Scientist: The target is a globin domain-containing protein from Suessiales.

Target sequence: MAEQPAITVDVHSPAVDVNAPLDARDTQLVQQTFAVVATLGADNVGIIVFKNIFQIAPEALGLFSFKDEADLYARGGKLEKHATKIVNTLAMAISLLGDLTALVPSLQELGLRHVGYKVLPEHYDVVGQAIIMAMGMALGDKFTDPVKNAYLKVWAIVKTTMVGDNYS

Starting minibinder sequence: MEEEYKEIQKEIRKIYAEFYKEYNQYEENKDEMSEEERKEREKELFKKAKEMYKKLRKLFKKLFKLLDQ

This is the structural model for those sequences.
Amino acid sequence: MAEQPAITVDVHSPAVDVNAPLDARDTQLVQQTFAVVATLGADNVGIIVFKNIFQIAPEALGLFSFKDEADLYARGGKLEKHATKIVNTLAMAISLLGDLTALVPSLQELGLRHVGYKVLPEHYDVVGQAIIMAMGMALGDKFTDPVKNAYLKVWAIVKTTMVGDNYS
Amino acid sequence: MEEEYKEIQKEIRKIYAEFYKEYNQYEENKDEMSEEERKEREKELFKKAKEMYKKLRKLFKKLFKLLDQ
């Protein structure tokens, strides 16, 4: 309960943002700003996301096959490859915004299963926090409240799809 | 497969970088534009983003088919 409200790490933002439909402006904000993030490279962004995950929930490391790597963040290592896949999955989801009838089935078919198999339900909020933190780190001043709220809506869609696919 | 995967990733990053260049140029100069100029430029960026994501969807579909194998 002592955490800072809303701006730095808080995925407990008012539910109104994640319950509101993803509209055309949300889509435009995410799709345009993600190009900035994507120029950093999916591997680099993914490493940041995982550093954020382990900062938020250090115990999560034990869930991964790379937990015993001598250099966890080594280039070409298992963590980097897994992290890159996660970011490419997010990027694919972002590419499908504006056509939700295609988005959900595509996430179910194309890669969500591989990402979701290793994430327990209680970890979805940690992953969301880590992703939002990474977007803020990459976007800086461009990570305005409207942009952040749009990314939260996107994560809510991804989370809902992943929870629905827990049984495979 | 590794070579094809790398080529797809390279093309994806190139497409994002081309849009980012346009986006960043607008963001850096928008305060020197009239409201009408900003609206016209934003329309152009919106259209370019839509075209970019049309290309990207095809590439992501290929990428994930490779990763599933």
């Amino acid at each position: 309960m002592a955490e800072q409200p809303a701006i730095t790490v808080d995925v407990h933002s008012p539910a109104v943002d994640v319950n509101a439909p993803l509209d055309a402006r949300d889509t435009q904000l995410v799709q345009q700003t993600f190009a900035v993030v994507a120029t950093l490279g999916a591997d680099n962004v993914g490493i940041i996301v995982f550093k954020n995950i382990f900062q938020i929930a250090p115990e999560a490391l034990g869930l991964f096959s790379f937990k015993d790597e001598a250099d966890l963040y080594a280039r070409g290592g298992k963590l980097e490859k897994h992290a890159t896949k996660i970011v490419n999955t997010l990027a694919m989801a972002i590419s499908l915004l504006g056509d939700l009838t295609a988005l959900v089935p595509s996430l179910q078919e194309l890669g969500l299963r591989h990402v979701g198999y290793k994430v327990l339900p209680e970890h979805y909020d940690v992953v969301g926090q880590a992703i939002i933190m990474a977007m803020g780190m990459a976007l800086g001043d461009k990570f305005t409240d409207p942009v952040k709220n749009a990314y939260l809506k996107v994560w809510a869609i991804v989370k809902t799809t992943m929870v629905g696919d827990n049984y495979s | 497969m590794e070579e094809e995967y790398k080529e797809i990733q390279k093309e994806i990053r190139k497409i994002y970088a081309e849009f980012y260049k346009e986006y960043n140029q607008y963001e850096e100069n928008k305060d020197e534009m009239s409201e009408e100029e900003r609206k016209e430029r934003e329309k152009e960026l919106f259209k370019k983003a839509k075209e970019m994501y049309k290309k990207l969807r095809k590439l992501f579909k290929k990428l994930f088919k490779l990763l599933d194998q």

Colleague: Every structure and binding effect we discuss is a computed prediction, not a measurement.

Scientist: The first trial pairs p.Tyr23Phe, in the binder's first helix, with p.Asp68Thr, in its second. Is that a help, a hindrance or neither for binding?

Colleague: A hindrance, by prediction, so the starting design remains the incumbent, the one each new trial builds on. Phe23 lacks tyrosine's hydroxyl but still rests against the target's Gln32, Val36 and Lys142. Thr68 gives up the hydrogen bond that aspartate makes to target His114. That is the visible loss, although either swap could contribute to the result.

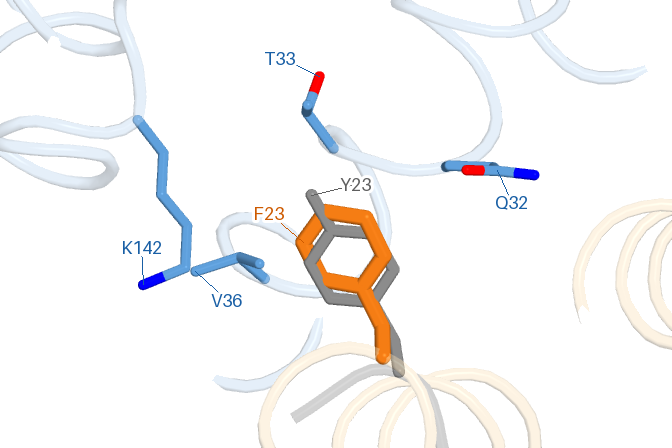
The p.Tyr23Phe swap beside target Gln32, Val36 and Lys142, with the old side chain gray, the new one orange and target residues blue. These views use one predicted model apiece and draw its polar contacts as dashes; the description keeps to bonds found in a majority of the models.

Scientist: How would binding shift if the binder took on p.Phe19Leu and p.Tyr23Phe in the first helix, plus p.Arg57Met in the second?

Colleague: It is predicted to weaken sharply. Phe19 lies against the target's Gln32 and Ala35, whereas the smaller leucine only grazes Ala35. Phe23 now meets those two residues and leaves target Val36 and Lys142. Met57 touches target Met92 and Leu96, but its side chain cannot donate arginine's hydrogen bond to the Ser95 backbone. The binder's Phe46, Tyr53 and Phe60 also lose contacts, and a new salt bridge from binder Glu2 to target Lys81 apparently cannot compensate.

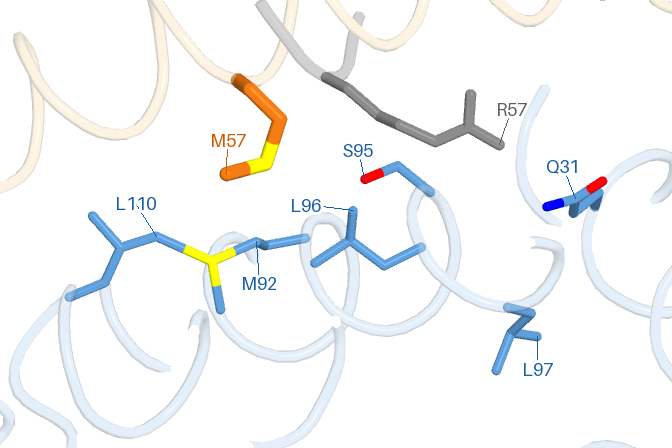
The p.Arg57Met swap near target Met92, Ser95 and Leu96.

Scientist: Is p.Phe19Leu with p.Leu45Tyr, in the second helix, likely to hurt the interaction?

Colleague: Yes, it is expected to hurt badly. In the incumbent, Leu45 only brushes target Gln32, which the binder's Phe19 also touches. The swaps remove one ring from this patch and add another, but the variant has no reliable placement on the target, so its new contacts are unknown.

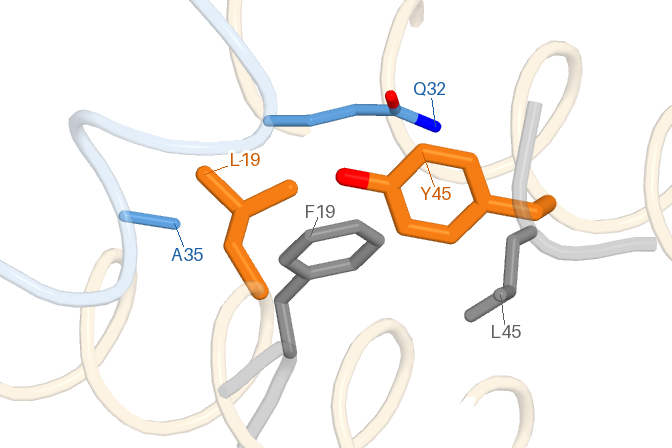
The p.Phe19Leu and p.Leu45Tyr swaps with target Gln32 and Ala35.

Scientist: Would p.Gln9Leu with p.Phe19Met, both in the first helix, count as affinity-maturing?

Colleague: No, predicted affinity erodes severely, and the binder's position becomes uncertain. Leucine cannot reproduce the hydrogen bond from Gln9 to target Asn88. Methionine keeps position 19 hydrophobic, but a flexible chain may be a poor substitute for a flat ring against the target's helix.

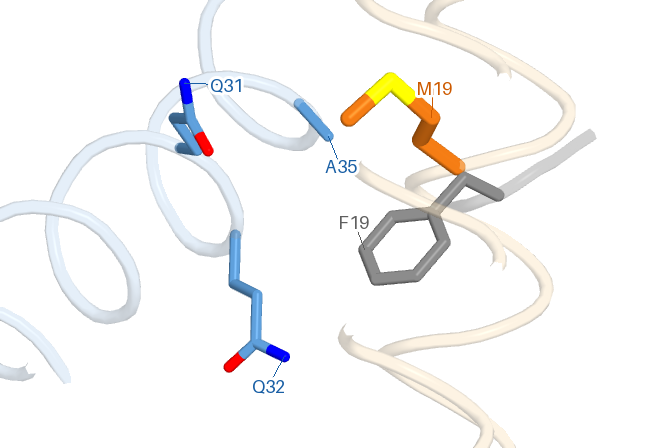
The p.Phe19Met swap beside target Gln31, Gln32 and Ala35.

Scientist: Could p.Gln9Arg and p.Arg13Thr in the first helix, with p.Phe60His in the second, weaken the interaction?

Colleague: Yes, the modelled interaction is far weaker, with no trustworthy bound arrangement. The incumbent's Arg13 hydrogen-bonds to the backbone of target Thr39 and Leu40, probably beyond threonine's reach. Its Phe60 covers target Ala91, Met92 and Ser95, a largely nonpolar patch that may suit histidine less well. The swap at 9 also puts the bond to target Asn88 at risk.

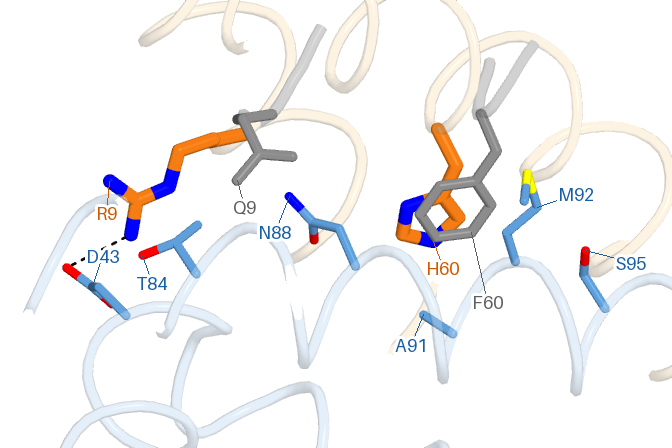
The p.Phe60His and p.Gln9Arg swaps with target Asn88, Ala91, Met92 and Ser95.

Scientist: What is your verdict on p.Arg13Leu together with the second-helix swaps p.Tyr53Leu and p.Phe60Leu?

Colleague: A major predicted hindrance. The binder's Tyr53 hydrogen-bonds to the backbone of target Gln31 and leans on Ile94 and Ser95. Leucine side chains can supply neither that bond nor those of Arg13, and position 60 shrinks too. The variant cannot be placed with confidence, and the three effects cannot be separated.

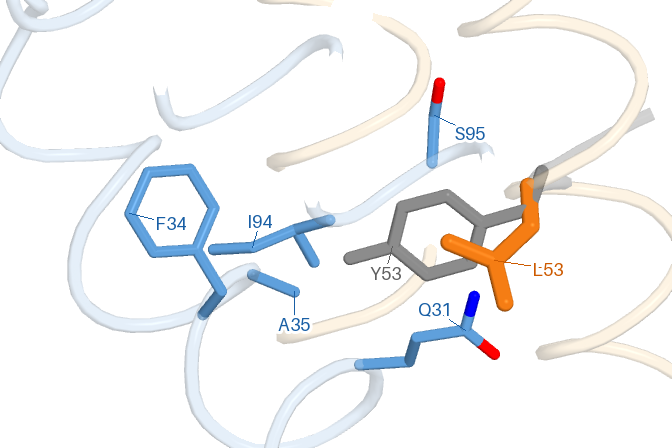
The p.Tyr53Leu swap, overlaid on the incumbent's pose, near target Gln31, Ile94 and Ser95.

Scientist: How would binding change with p.Tyr23Gln, p.Tyr53Phe and p.Arg57Ser?

Colleague: It is expected to weaken greatly, and no dependable complex emerges. Phe53 keeps a ring but has no hydroxyl to offer target Gln31. Ser57 is probably too short to reach the target's Ser95 backbone, and Gln23 removes the aromatic surface that lies against target Val36 and Lys142.

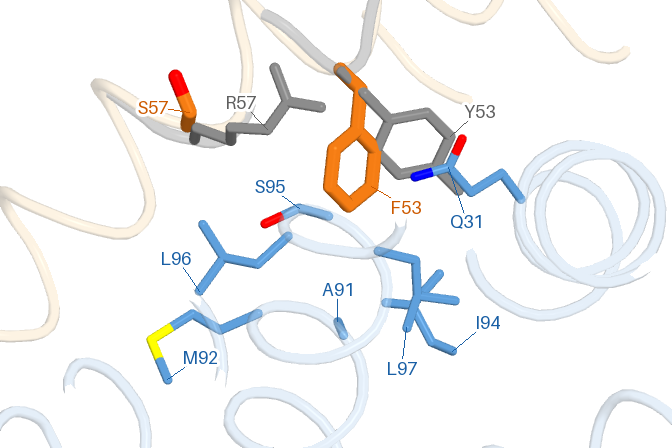
The p.Tyr53Phe and p.Arg57Ser swaps, overlaid on the incumbent's pose, with target Gln31, Ser95 and Leu96.

Scientist: Are p.Tyr23Trp, p.Tyr53Thr and p.Phe60Thr likely to hurt the interaction?

Colleague: Yes, severely, according to the prediction, which leaves the binding geometry unresolved. Threonine is small and branches near the backbone, which helices tend to disfavor. It probably cannot fill the space that Tyr53 and Phe60 occupy around target Ser95. Whether tryptophan alone would fit at 23 remains open.

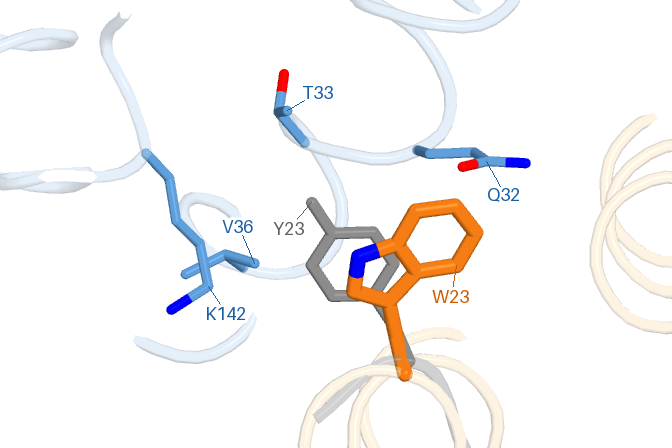
The p.Tyr23Trp swap, overlaid on the incumbent's pose, beside target Gln32, Val36 and Lys142.

Scientist: Would p.Asn24Gln in the first helix and p.Leu63Ile in the second mature affinity?

Colleague: No, computed affinity falls steeply. Position 24 has no lasting contact with the target before or after. Leu63 sits against target Asn88, which isoleucine only skims. The binder's Phe60 loses target Ser95, and target Met92 trades contact with binder Phe64 for Arg57. These modest shifts do not fully explain so large a drop.

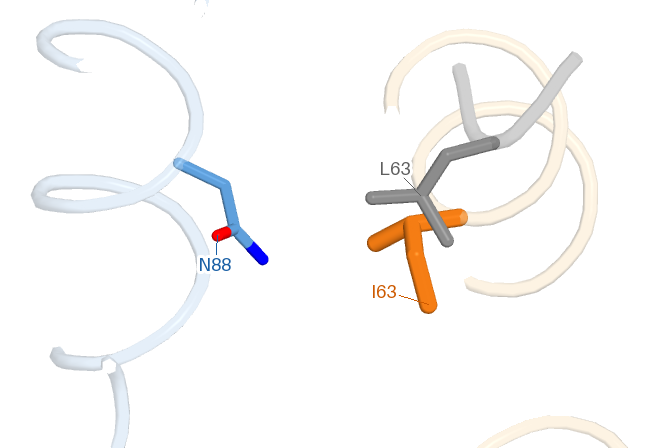
The p.Leu63Ile swap next to target Asn88.

Scientist: Could the first-helix swaps p.Tyr5Asn and p.Asn24Tyr, with p.Phe60Lys, weaken the interaction?

Colleague: Yes, it is predicted to be much weaker, with no clear docking position. In the incumbent, Tyr5 only grazes target Thr84 and Asn88, and Asn24 makes no steady contact. Lys60 is a plausible suspect, since it would bring a charge to the target's nonpolar Ala91 and Met92, but this trial does not isolate it.

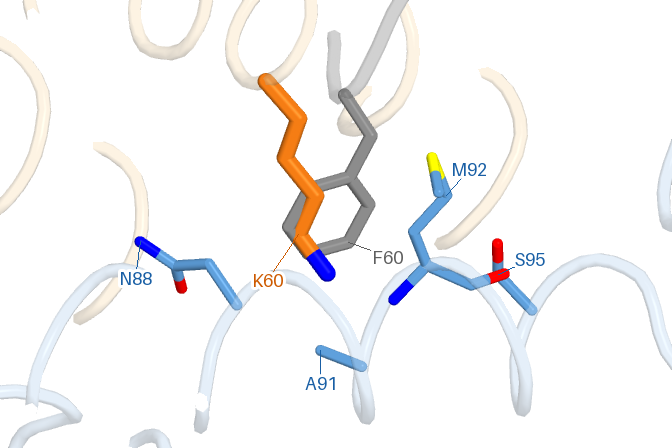
The p.Phe60Lys swap among target Asn88, Ala91, Met92 and Ser95.

Scientist: Are p.Tyr16Phe in the first helix, with p.Lys48Leu and p.Phe60Leu in the second, a help, a hindrance or neither?

Colleague: A large hindrance, as modelled. Phe16 keeps tyrosine's contacts with target Phe34, Ala35 and Ala38 and adds Thr39. Leu60 keeps target Ala91 and Met92 while exchanging Ser95 for Asn88, and position 48 stays off the interface. Elsewhere, binder Arg57 gains target Met92, while binder Tyr23 and Leu63 let go of Lys142 and Asn88, respectively. The contacts point to no single cause.

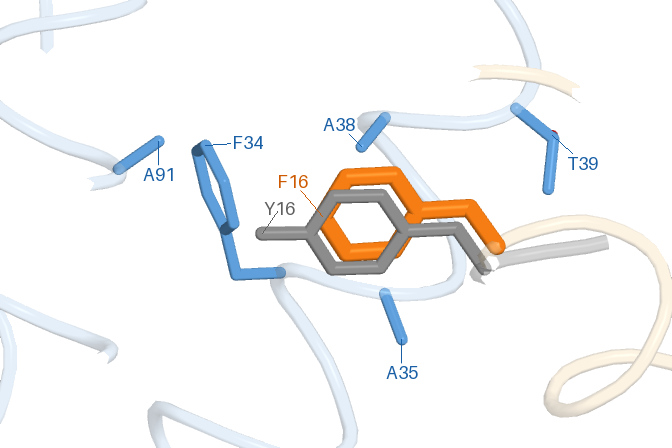
The p.Tyr16Phe swap with target Phe34, Ala35, Ala38 and Thr39.

Scientist: How would binding shift with p.Phe19Thr and p.Asp68Val?

Colleague: It is computed to weaken drastically, and the variant's placement is unreliable. Threonine offers much less surface than phenylalanine to the target's Gln32 and Ala35, while valine's side chain cannot hydrogen-bond to target His114. Either loss could matter.

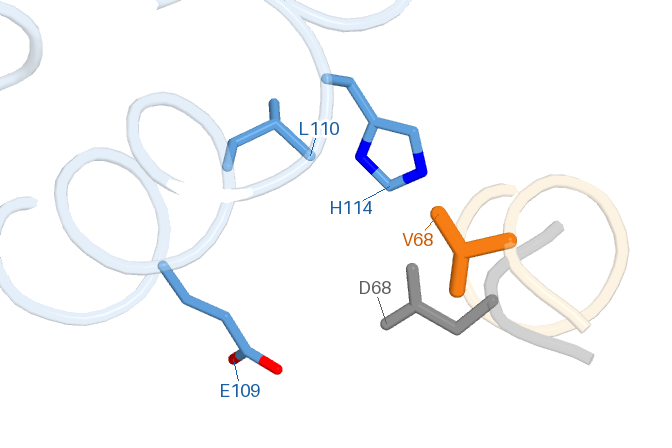
The p.Asp68Val swap near target Glu109, Leu110 and His114.

Scientist: Is p.Phe19Ile with p.Arg57Leu likely to harm binding?

Colleague: Yes, the predicted harm is large, and no convincing complex forms. Leu57 cannot make arginine's bond to the target's Ser95 backbone, and Ile19 removes the ring over target Gln32 and Ala35. Leucine, methionine, threonine and isoleucine at 19 all appear in much poorer variants, which suggests the ring matters, though each comes with other swaps.

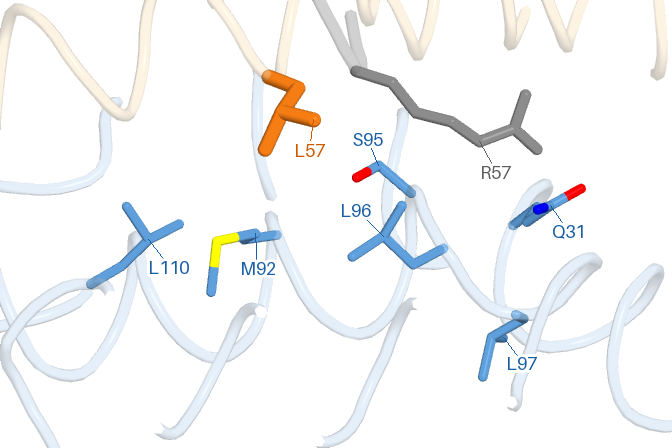
The p.Arg57Leu swap beside target Met92, Ser95 and Leu96.

Scientist: Would p.Phe60Leu, p.Leu67Glu and p.Asp68Phe, toward the end of the second helix, be considered affinity-maturing?

Colleague: Yes, predicted affinity improves, and this variant becomes the incumbent. Leu67 hardly reaches target Lys85, whereas Glu67 lies against it with a complementary charge. Phe68 exchanges the bond to target His114 for hydrophobic contact with Leu110. Leu60 again meets target Asn88, Ala91 and Met92, and binder Leu63 loses Asn88. Since p.Phe60Leu also appears in two much poorer variants, the gain may come from 67 or 68, but neither is tested alone.

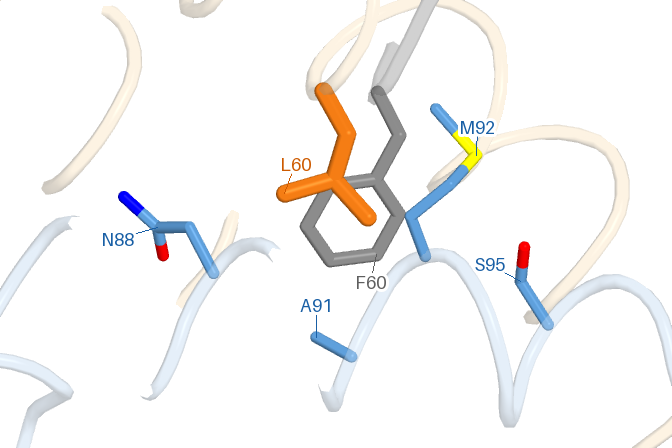
The p.Phe60Leu swap among target Asn88, Ala91, Met92 and Ser95.

Scientist: On that incumbent, could p.Tyr16Phe with the second-helix swap p.Met52Ala weaken the interaction?

Colleague: Yes, it is expected to weaken it greatly, so neither is kept. Phe16 gains a backbone hydrogen bond to target Thr39 but loses Phe34, and Ala52 gives up methionine's light touch on target Ala35. The binder's Tyr20 and Tyr23 also slip off target Thr39 and Val36, respectively. Both trials containing p.Tyr16Phe fare badly, hinting at a role for the hydroxyl without proving one.

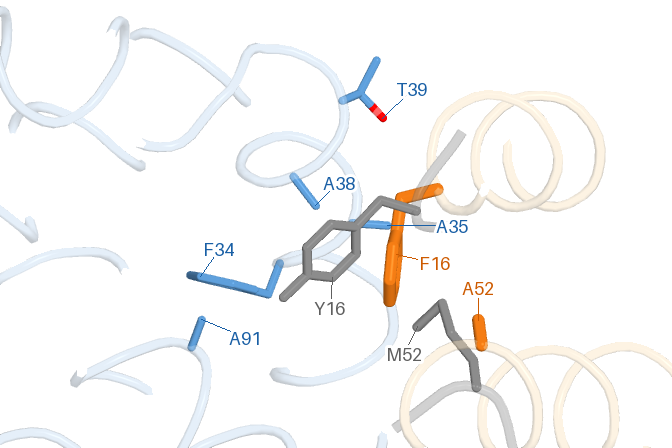
The p.Tyr16Phe and p.Met52Ala swaps with target Phe34, Ala35, Ala38 and Thr39.

Scientist: What is your verdict on p.Arg13Lys with p.Tyr53Lys?

Colleague: A severe hindrance in the prediction, which gives no credible bound position. Lys13 preserves the charge but lacks arginine's broad, forked tip for bonding to the backbone of target Thr39 and Leu40. Lys53 replaces the ring against target Gln31, Ile94 and Ser95 with a flexible, charged chain. Both could plausibly loosen the fit.

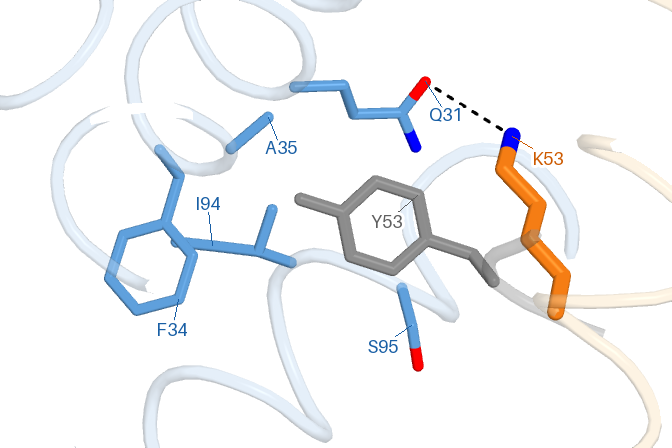
The p.Tyr53Lys swap near target Gln31, Ile94 and Ser95.

Scientist: How would binding respond to p.Arg57Asp and p.Leu60Ala?

Colleague: It is predicted to fall a long way, leaving the new contacts undefined. Aspartate is short, reverses the charge and cannot donate arginine's hydrogen bond to the target's Ser95 backbone. Alanine would probably leave a gap where Leu60 meets target Asn88, Ala91 and Met92.

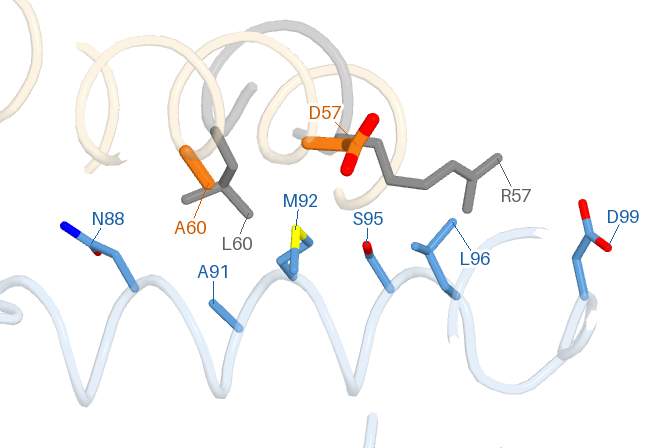
The p.Arg57Asp and p.Leu60Ala swaps with target Ala91, Met92, Ser95 and Leu96.

Scientist: Are p.Phe46Leu and p.Glu67Asp, both in the second helix, likely to hurt the interaction?

Colleague: No, they are predicted to help, and both enter the incumbent. Leu46 touches target Gln28 as phenylalanine does, and Asp67 keeps a negative charge against target Lys85 on a shorter chain. Smaller side chains seem sufficient at both sites, but the partners are unchanged, so the contacts do not explain the gain.

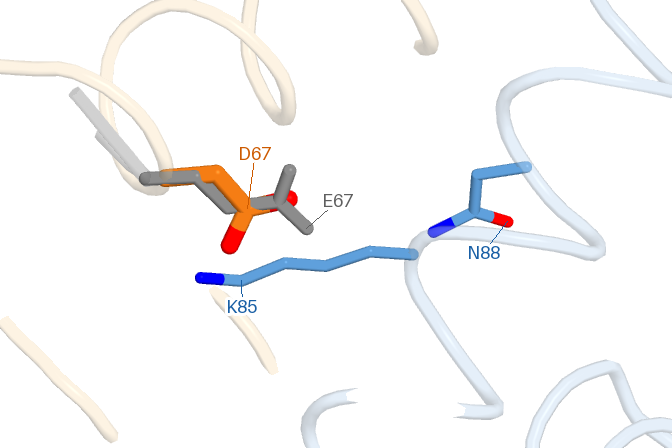
The p.Glu67Asp swap beside target Lys85 and Asn88.

Scientist: Would p.Ala17Ile in the first helix and p.Glu40Ala in the second mature affinity?

Colleague: Yes, computed affinity rises, and both are carried forward. Ala17 scarcely reaches target Thr39, while the larger isoleucine settles against it, plausibly burying more nonpolar surface. Binder position 40 has no steady target contact in either form. That makes Ile17 the more visible explanation, although alanine favors helices and could help indirectly.

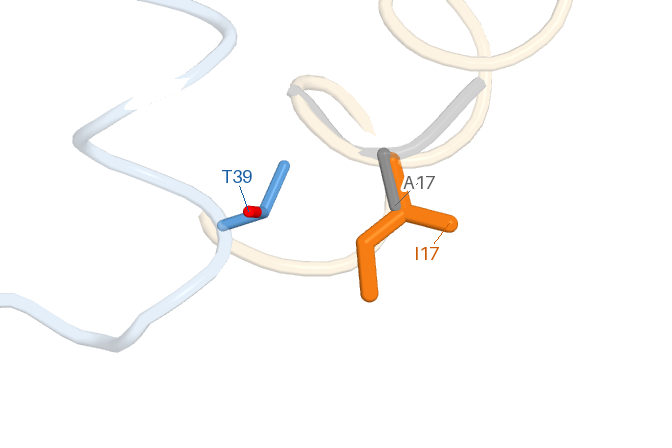
The p.Ala17Ile swap next to target Thr39.

Scientist: Which design is best overall?

Colleague: This last incumbent, which is predicted to bind far better than the start and has a confidently modelled interface. Relative to the starting sequence, it carries p.Ala17Ile, p.Glu40Ala, p.Phe46Leu, p.Phe60Leu, p.Leu67Asp and p.Asp68Phe.

Final sequence: MEEEYKEIQKEIRKIYIEFYKEYNQYEENKDEMSEEERKAREKELLKKAKEMYKKLRKLLKKLFKLDFQ

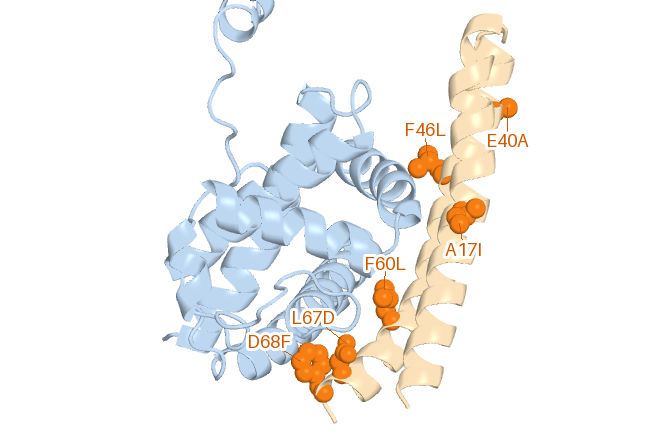
The whole final complex, with the target pale blue, the binder pale orange and side chains that differ from the start as orange spheres.

Scientist: What does this target want from a binder?

Colleague: The predictions favor an aromatic face on the binder's first helix, with Tyr16, Phe19, Tyr20 and Tyr23 covering the target helix from Gln32 to Thr39 and Ile17 adding nonpolar bulk. They also favor keeping the side chains that hydrogen-bond to the target's backbone: binder Arg13 to Thr39 and Leu40, Tyr53 to Gln31, and Arg57 to Ser95.

Along the second helix, the preferred design sets hydrophobic Leu60 and Phe64 around target Met92, Leu46 against target Gln28, and an acidic residue at 67 against target Lys85. In the final complex, binder Met52 also rests on target Ala35, and binder Tyr5 hydrogen-bonds to target Asn88. Phe68 is retained, but its contact with target Leu110 is no longer evident, so its role is less certain.

The predictions argue against removing the ring at binder position 19, giving up the bonds to the target's backbone, dropping the Tyr16 hydroxyl, or making position 60 tiny, polar or charged. Every trial combines swaps, so these preferences are inferences. The predicted gains all come from leaving the first helix's aromatic face and the backbone-bonding residues intact while adjusting the positions around them.